Side-chain swaps in a nanobody designed against an ArsR family regulator

The target is an ArsR family transcriptional regulator from Bacillales.

Target sequence: METSNTAQLELIVREQLRGCSPIFLALADPIRQDIIMMLTKHETLNVAQITERSPMSRSAISHHLKILRQAGLITSNKIGTEIYYELDIEDSVAQLQAFLATTEQILTLKTP

Starting nanobody: EVQLVESGGGLVQAGGSLRLSCVASGIKIKYGVLAWYRQPPGNERDWVATIFGDLELYADSVKGRFTVSRDNAKNTLYLQMNSLEPEDTATYYCWDQTRKIWGQGTLVTVSS

Backbone model:
């Protein structure tokens, strides 16, 4: 039973890896890593507040926030006239966990 | 924390149809690798179907008769069983591959 499923697991893990690719790309940049850490510490911040804590321009920060949001790592809410950002990583963590679990299962089946 | 609860089993005449449900709590099934297994009386559990994203995989014995699907908004996995035969009689289980968790099972009896 388990041995006959290796090809199925490999199909699954390939699709899981492709689904995780935007997460990996978004997190590879040190500026975006710093923004993630700011939002961990401060819970919610707008663009001006993030720019204050960064050597980058406002336009560069806005660009990085767009990449993080498109990768599903942050969410935004409009409060009055300002847009505030916060971490929203539950889906991304779930995707990464599923990918790793399938990878481990493949390794187990290929190791006597 | 994570639970899978099957329902929809019962007694059905050969040639009939049933739809099983598996409601998940404590996880989002959107990113999960989820499967149906069945255990005929006095036998081992046999793989029936697996779903991940748009990927659907079926055992040869059920291809064309059974359809696995899910509703991410309801966090529910389904198994539509058509053209049922007495050999389909079994307890049907929902399986989460990531966390290696089984549901409690739901009994399907197909009478001739």
């Amino acid at each position: 039973m388990e041995t006959s499923n290796t090809a199925q697991l490999e199909l699954i893990v390939r699709e899981q890896l492709r689904g995780c690719s935007p997460i990996f790309l978004a997190l590879a940049d040190p500026i975006r890593q710093d923004i993630i850490m700011m939002l961990t510490k401060h819970e919610t911040l707008n663009v001006a507040q993030i720019t204050e804590r960064s050597p980058m321009s406002r336009s560069a920060i806005s660009h990085h926030l767009k990449i993080l949001r498109q990768a599903g790592l942050i969410t935004s809410n409009k409060i009055g006239t300002e847009i505030y950002y916060e971490l929203d990583i539950e889906d991304s963590v779930a995707q990464l966990q599923a990918f790793l679990a399938t990878t481990e299962q493949i390794l187990t089946l290929k190791t006597p | 924390e994570v639970q899978l609860v099957e329902s929809g089993g019962g007694l059905v005449q050969a040639g009939g149809s049933l739809r099983l449900s598996c409601v998940a709590s404590g996880i989002k099934i959107k990113y999960g690798v989820l499967a149906w297994y069945r255990q005929p009386p006095g036998n081992e559990r046999d793989w029936v179907a697996t779903i991940f994203g748009d990927l659907e995989l079926y055992a040869d014995s059920v291809k064309g008769r059974f359809t696995v699907s899910r509703d991410n908004a309801k966090n529910t996995l389904y198994l539509q069983m058509n053209s049922l035969e007495p050999e389909d009689t079994a307890t049907y289980y929902c399986w989460d591959q990531t966390r290696k968790i089984w549901g409690q099972g739901t009994l399907v009896t197909v009478s001739s």

All structures and binding effects here are computed, reflecting how a structure prediction model judges the interface rather than any measurement.

The first mutant is Y31R/F52Y, numbered sequentially along the chain. In CDR1, Tyr31 hydrogen-bonds to the target's Asp91 and rests against Ala94 and Gln95, while Phe52 in CDR2 covers target Ile12, Glu15 and Gln16. Predicted affinity is lower, and the nanobody cannot be placed reliably. Arginine might seem a natural partner for Asp91, but it gives up a flat ring; either swap could be responsible.

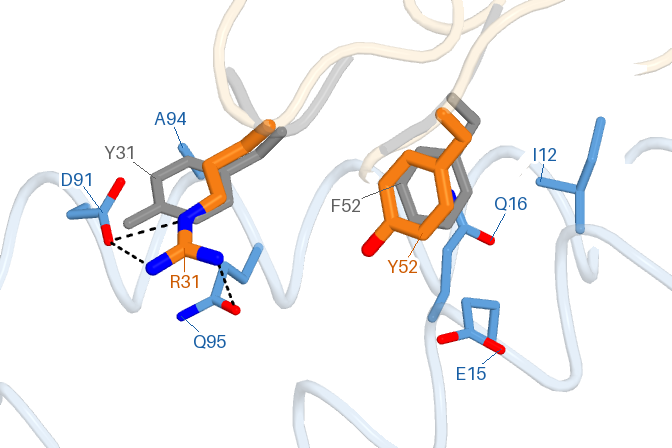
Y31R/F52Y near target Ile12, Gln16, Asp91 and Gln95, with old side chains in gray, new ones in orange and target residues in blue. These views use one predicted model apiece and draw its polar contacts as dashes; some don't hold up in repeat predictions, and the text doesn't count them.

Y31H changes only the tyrosine beside target Asp91, Ala94 and Gln95. Predicted affinity is about the same. Histidine keeps the hydrogen bond and the Gln95 contact but misses Ala94, and the nanobody's Lys28 loses its salt bridge to Asp91. A smaller polar ring seems an adequate substitute, and the starting design remains the baseline.

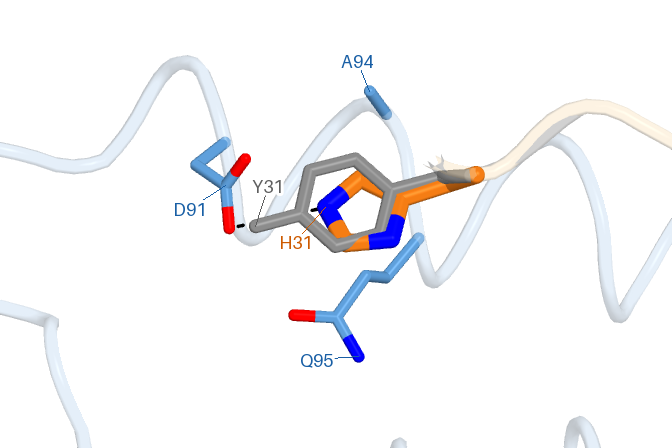
Y31H with target Asp91, Ala94 and Gln95.

F52S/L55V/Q97H/R99E spans two loops. In CDR2, Phe52 and Leu55 both lean on target Ile12. In CDR3, Gln97 hydrogen-bonds to target Thr102 and Gln105, and Arg99 grazes the target's own Gln97. The combination is predicted to weaken binding and yields no dependable pose. Shrinking both residues over Ile12 may remove useful hydrophobic cover, though the CDR3 swaps could matter as much.

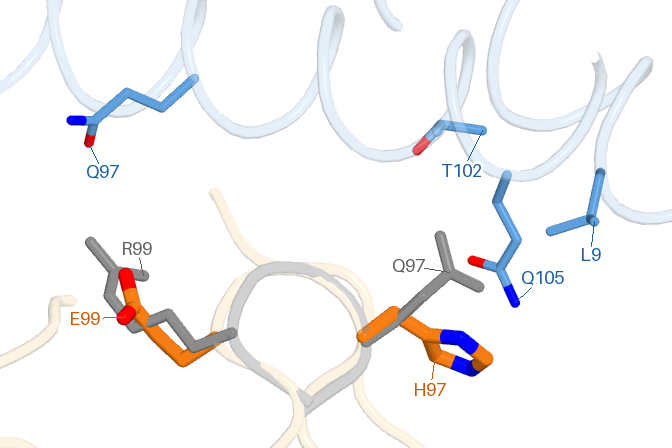
Q97H/R99E laid onto the baseline pose, with target Gln97, Thr102 and Gln105.

L55F/L57I replaces the CDR2 leucines that touch target Ile12 and Gln8, respectively. This is predicted to destabilize the complex, and the binding geometry becomes uncertain. Both positions stay hydrophobic, so shape is the likelier problem, whether the bulkier ring or isoleucine's branch near the backbone.

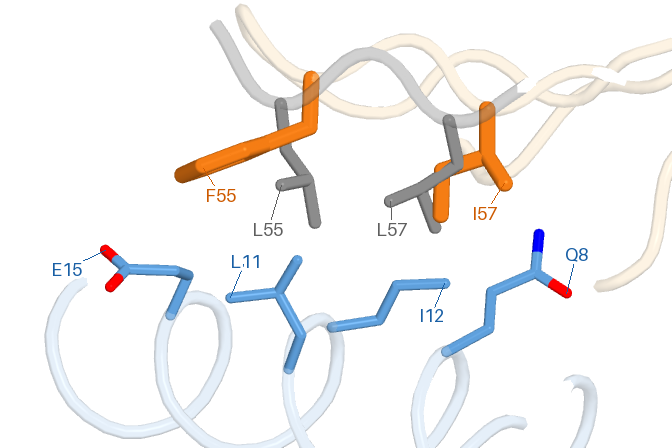
L55F/L57I with target Gln8, Leu11, Ile12 and Glu15.

Y31L/L55F alters the tyrosine bonded to target Asp91 and the leucine on target Ile12. Predicted affinity drops, with no trustworthy pose to inspect. Sharing L55F with the previous mutant casts suspicion on that ring, but it has not been tested alone.

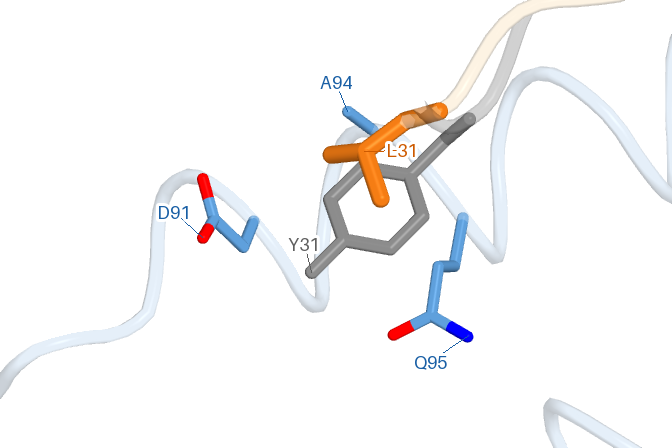
Y31L with target Asp91, Ala94 and Gln95.

Y31N/F52Y revisits Tyr31, next to target Asp91, and Phe52, over target Ile12, Glu15 and Gln16. The pair is predicted to weaken binding, and the model settles on no clear arrangement. Asparagine offers less surface than tyrosine, and the added hydroxyl at 52 may be hard to accommodate; the two effects cannot be separated.

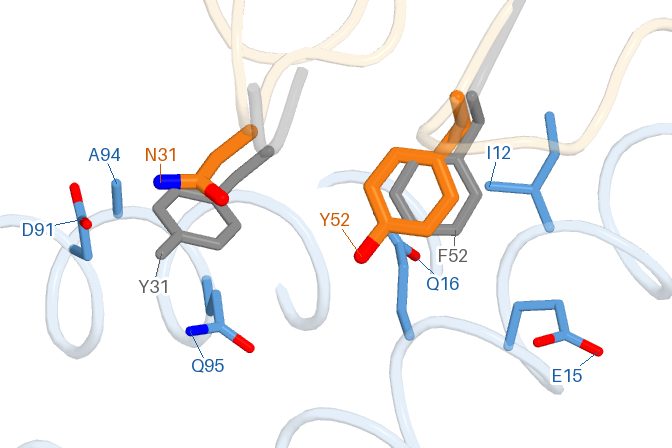
Y31N/F52Y with target Ile12, Glu15, Gln16, Asp91 and Gln95.

Y31D/L55V/L57Q/T98N replaces residues touching target Asp91, Ile12, Gln8 and Ala101, in that order. Predicted affinity is lower, and the placement is unreliable. An aspartate facing Asp91 would invite repulsion, while the other swaps reduce nonpolar surface, so several causes are plausible.

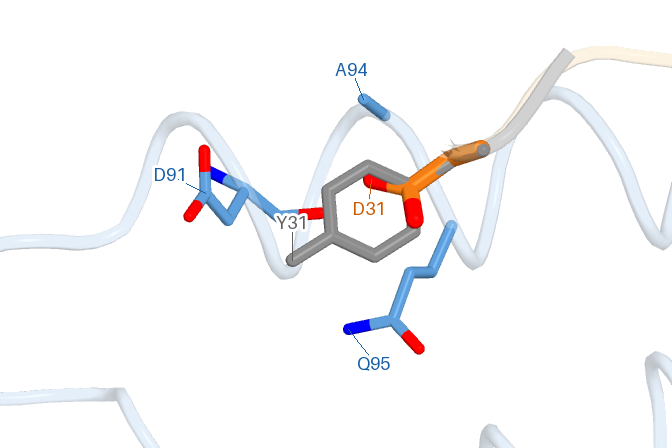
Y31D laid onto the baseline pose, with target Asp91, Ala94 and Gln95.

T98K changes the CDR3 threonine that sits against target Ala101. On its own, it is predicted to destabilize the complex. There is no credible pose to explain why, but an alanine's methyl group offers little to a long, charged side chain.

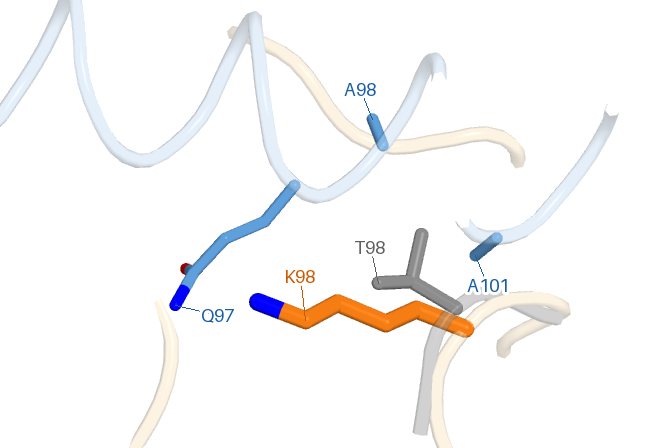
T98K with target Gln97, Ala98 and Ala101.

Q97I removes the nanobody glutamine that hydrogen-bonds to target Thr102 and Gln105. Predicted affinity falls, and the docking is left unresolved. Isoleucine cannot make those bonds, and its branch near the backbone may fit poorly. This mutant alone cannot tell polarity from shape.

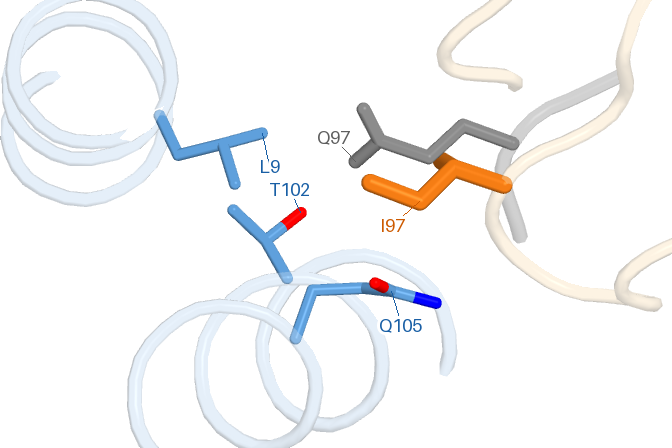
Q97I with target Leu9, Thr102 and Gln105.

Y31L/V33A/L55M/L57A changes Tyr31 beside target Asp91, Val33 and Leu55 on target Ile12, and Leu57 on target Gln8. Predicted affinity is essentially unchanged. The nanobody shifts, leaving Leu31 and Ala33 only glancing contacts, while Met55 spans target Leu11, Ile12 and Glu15, and Ala57 meets Gln8 and Leu9. Framework Trp47 moves from Gln8 to Leu9 and Gln105, the backbone of nanobody Tyr58 bonds to Gln8, and nanobody Gln97 loses its bond to Thr102. Gains and losses appear to cancel, and the baseline is still the starting design.

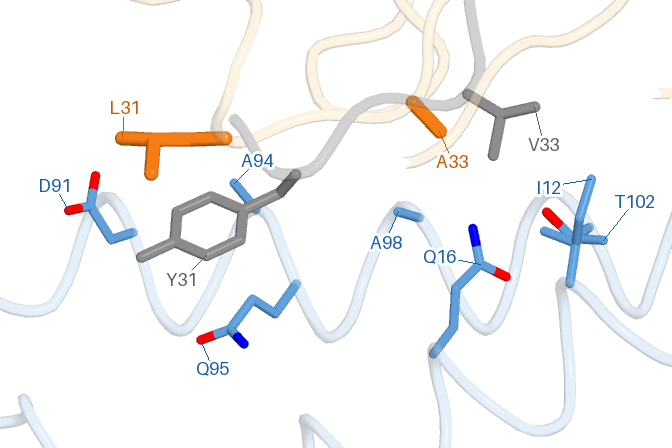
Y31L/V33A with target Ile12, Gln16, Asp91, Gln95 and Ala98.

Q97L returns to the CDR3 glutamine bonded to target Thr102 and Gln105. It is predicted to strengthen binding and becomes the baseline. Leucine nestles against target Ala101, Thr102 and Gln105, and the nanobody's Lys28 gains contact with Glu90. The hydrogen bonds are evidently dispensable. Given the isoleucine result, the likely advantage is hydrophobic surface of a particular shape: leucine branches farther from the backbone, as glutamine does.

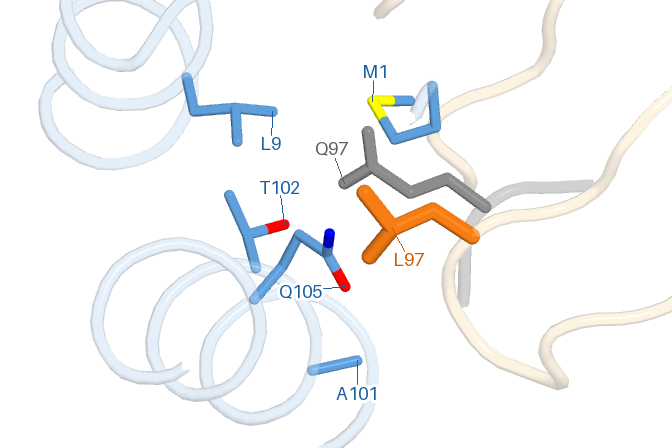
Q97L with target Leu9, Ala101, Thr102 and Gln105.

G53L/L57F changes two CDR2 residues: Gly53, which has no consistent target contact, and Leu57, which touches target Gln8. Predicted affinity rises, and both swaps are carried forward. Phe57 reaches across Gln8, Leu11 and Ile12, although Tyr31 loses its hydrogen bond to target Asp91. The ring's wider coverage of this helix is the probable benefit. Leu53 makes no lasting contact, but it could affect the loop's shape.

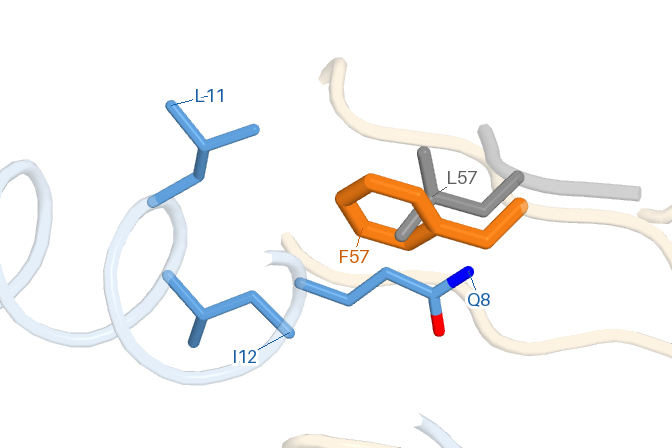
L57F with target Gln8, Leu11 and Ile12.

Y31F/G32S/F52H/T98V touches all three loops. Tyr31 lies against target Asp91, Ala94 and Gln95, Gly32 has no regular partner, Phe52 covers Ile12, Glu15 and Gln16, and Thr98 meets target Gln97 and Ala101. The set is predicted to stabilize the complex and becomes the new baseline. Phe31 keeps tyrosine's contacts, shedding a hydroxyl in a baseline that had already lost the Asp91 bond. Ser32 still has no steady partner, His52 retains Ile12 and Gln16, and framework Tyr37 leaves target Met1. Val98 adds target Ala98, plausibly because a methyl suits these alanines better than a hydroxyl, though no swap can be credited individually.

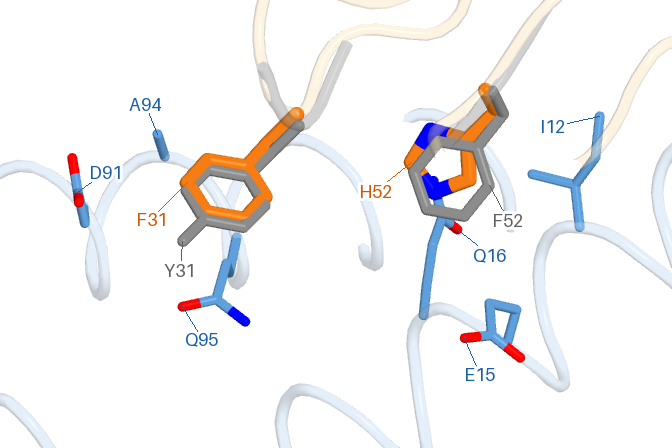
Y31F/F52H with target Ile12, Gln16, Asp91, Ala94 and Gln95.

F57I/L97F exchanges the ring over target Gln8, Leu11 and Ile12, along with the leucine against target Ala101 and Gln105. Predicted affinity is much lower, and no convincing pose emerges. Isoleucine probably covers less of the first patch, and phenylalanine may be too bulky for the second.

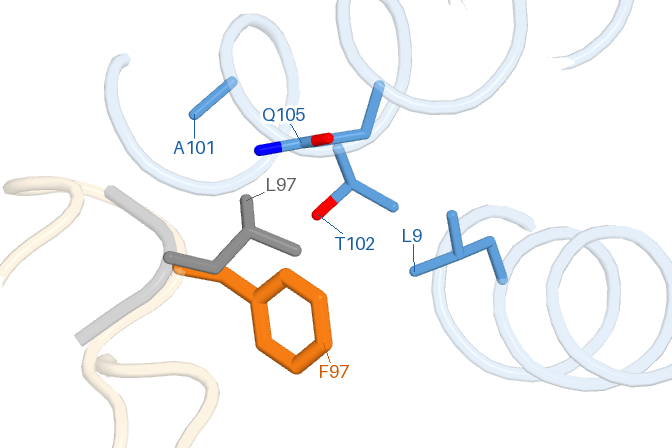
L97F with target Leu9, Ala101, Thr102 and Gln105.

L97Y/K100H alters CDR3, where Leu97 meets target Ala101 and Gln105, and Lys100 brushes Glu104 and Gln105. It is predicted to weaken binding sharply. Tyr97 keeps Gln105 but loses Ala101, His100 only skims Gln105, and framework Trp47 picks up target Met1. A large ring may not seat where leucine does, although losing the positive charge near Glu104 could also contribute.

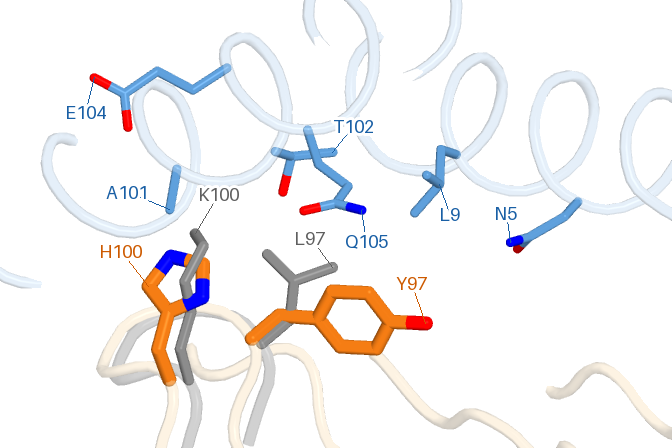
L97Y/K100H with target Ala101, Thr102, Glu104 and Gln105.

F57L/R99G restores leucine in place of the ring on target Gln8, Leu11 and Ile12, and removes an arginine that only grazes target Gln97. Predicted affinity declines. Leu57 misses Leu11, Gly99 has no stable contact, and the nanobody's Val98 loses target Gln97 and Ala101, despite a new salt bridge from Lys30 to target Asp91. This fits a preference for the ring at 57, but glycine may also loosen CDR3.

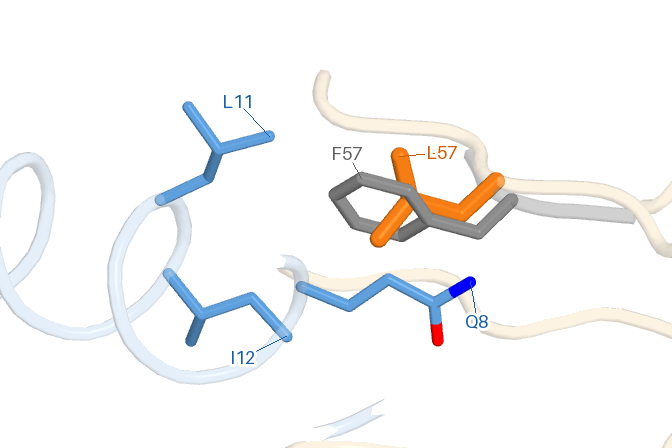
F57L with target Gln8, Leu11 and Ile12.

V98N changes just the valine lying against target Gln97, Ala98 and Ala101. The swap is predicted to destabilize the complex. Asn98 retains only Ala98, and the salt bridge between nanobody Lys30 and target Asp91 appears again without making up the loss. Together with T98K, this suggests that the patch prefers a compact, mostly nonpolar side chain.

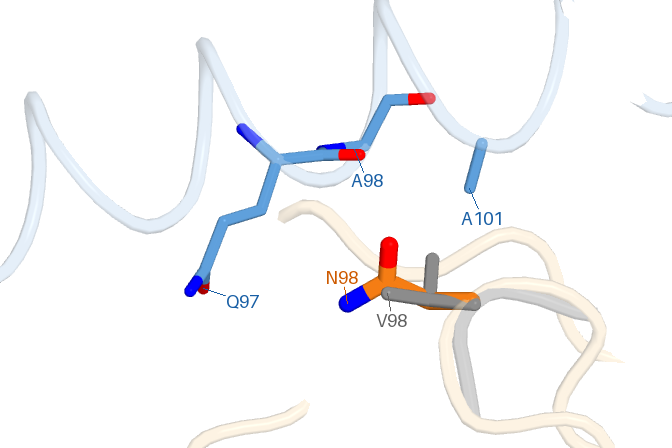
V98N with target Gln97, Ala98 and Ala101.

F57L/L97S shrinks the residue over target Gln8, Leu11 and Ile12, and the one against target Ala101 and Gln105. Predicted affinity falls steeply. Leu57 holds only Gln8 and Ser97 scarcely reaches Gln105, though the nanobody's Leu55 gains target Leu11. Stripping nonpolar surface from both patches at once probably explains the size of the drop.

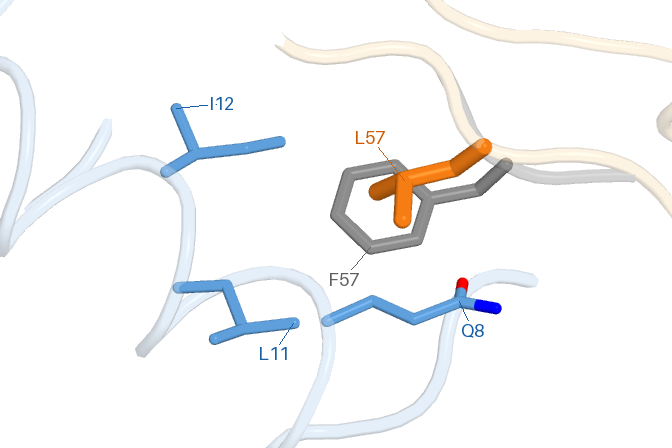
F57L with target Gln8, Leu11 and Ile12.

L55P replaces the CDR2 leucine resting on target Ile12. This single swap is predicted to weaken binding greatly. Proline loses Ile12 and makes only a faint contact with Glu15, while the nanobody's Val98 loses target Gln97. It probably both uncovers Ile12 and forces an awkward backbone shape on the loop.

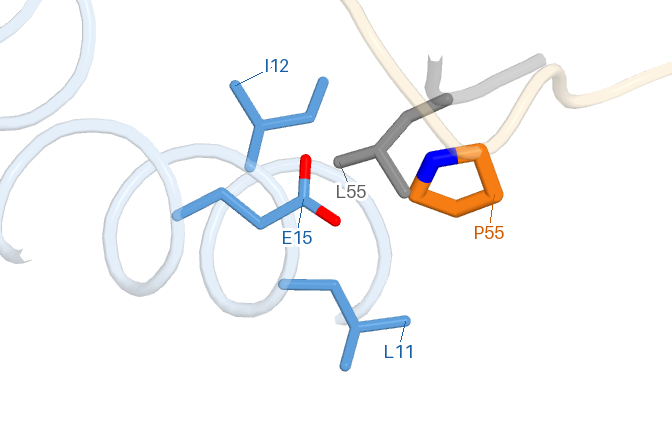
L55P with target Leu11, Ile12 and Glu15.

The best design overall is therefore the baseline carrying Y31F/G32S/F52H/G53L/L57F/Q97L/T98V. Its predicted affinity is far higher than the starting design's, although the modelled interface is only moderately certain.

Final nanobody: EVQLVESGGGLVQAGGSLRLSCVASGIKIKFSVLAWYRQPPGNERDWVATIHLDLEFYADSVKGRFTVSRDNAKNTLYLQMNSLEPEDTATYYCWDLVRKIWGQGTLVTVSS

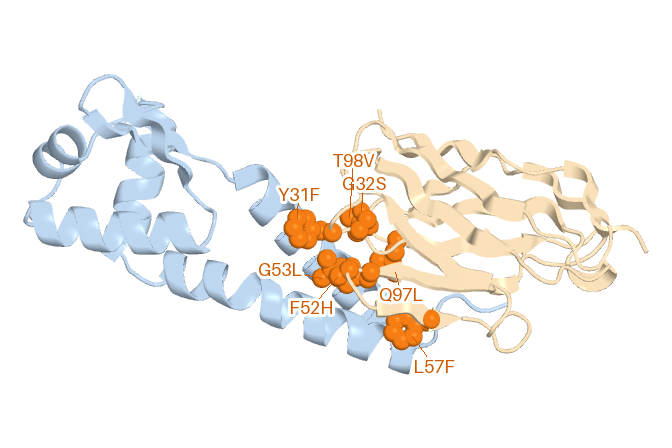
The final complex, with the target in pale blue, the nanobody in pale orange and side chains that differ from the start as orange spheres.

The predictions favor well-fitted, largely nonpolar cover on two helical stretches of this target. On the stretch from Gln8 to Gln16, the nanobody's Val33, His52, Leu55 and Phe57 converge on Ile12, with Trp47 against Gln8. Position 57 does best with a ring that also reaches Leu11. Position 55 suits leucine, with methionine tolerated in a shifted pose, and position 52 accommodates phenylalanine or histidine.

On the stretch from Glu90 to Gln105, the predictions favor leucine at nanobody position 97, against target Ala101 and Gln105, and valine at 98, against target Gln97, Ala98 and Ala101. Position 31 accepts phenylalanine, tyrosine or histidine beside target Asp91 and Gln95, with no need for a hydrogen bond, while Lys28 pairs with the acidic Glu90 and Asp91.

The clearest swaps to avoid, each predicted to weaken binding on its own, are proline at 55, isoleucine at 97, and lysine or asparagine at 98. The predictions also lean against aromatic rings or serine at 97, phenylalanine at 55, tyrosine at 52, isoleucine at 57 and charged residues at 31, though these appear only alongside other swaps.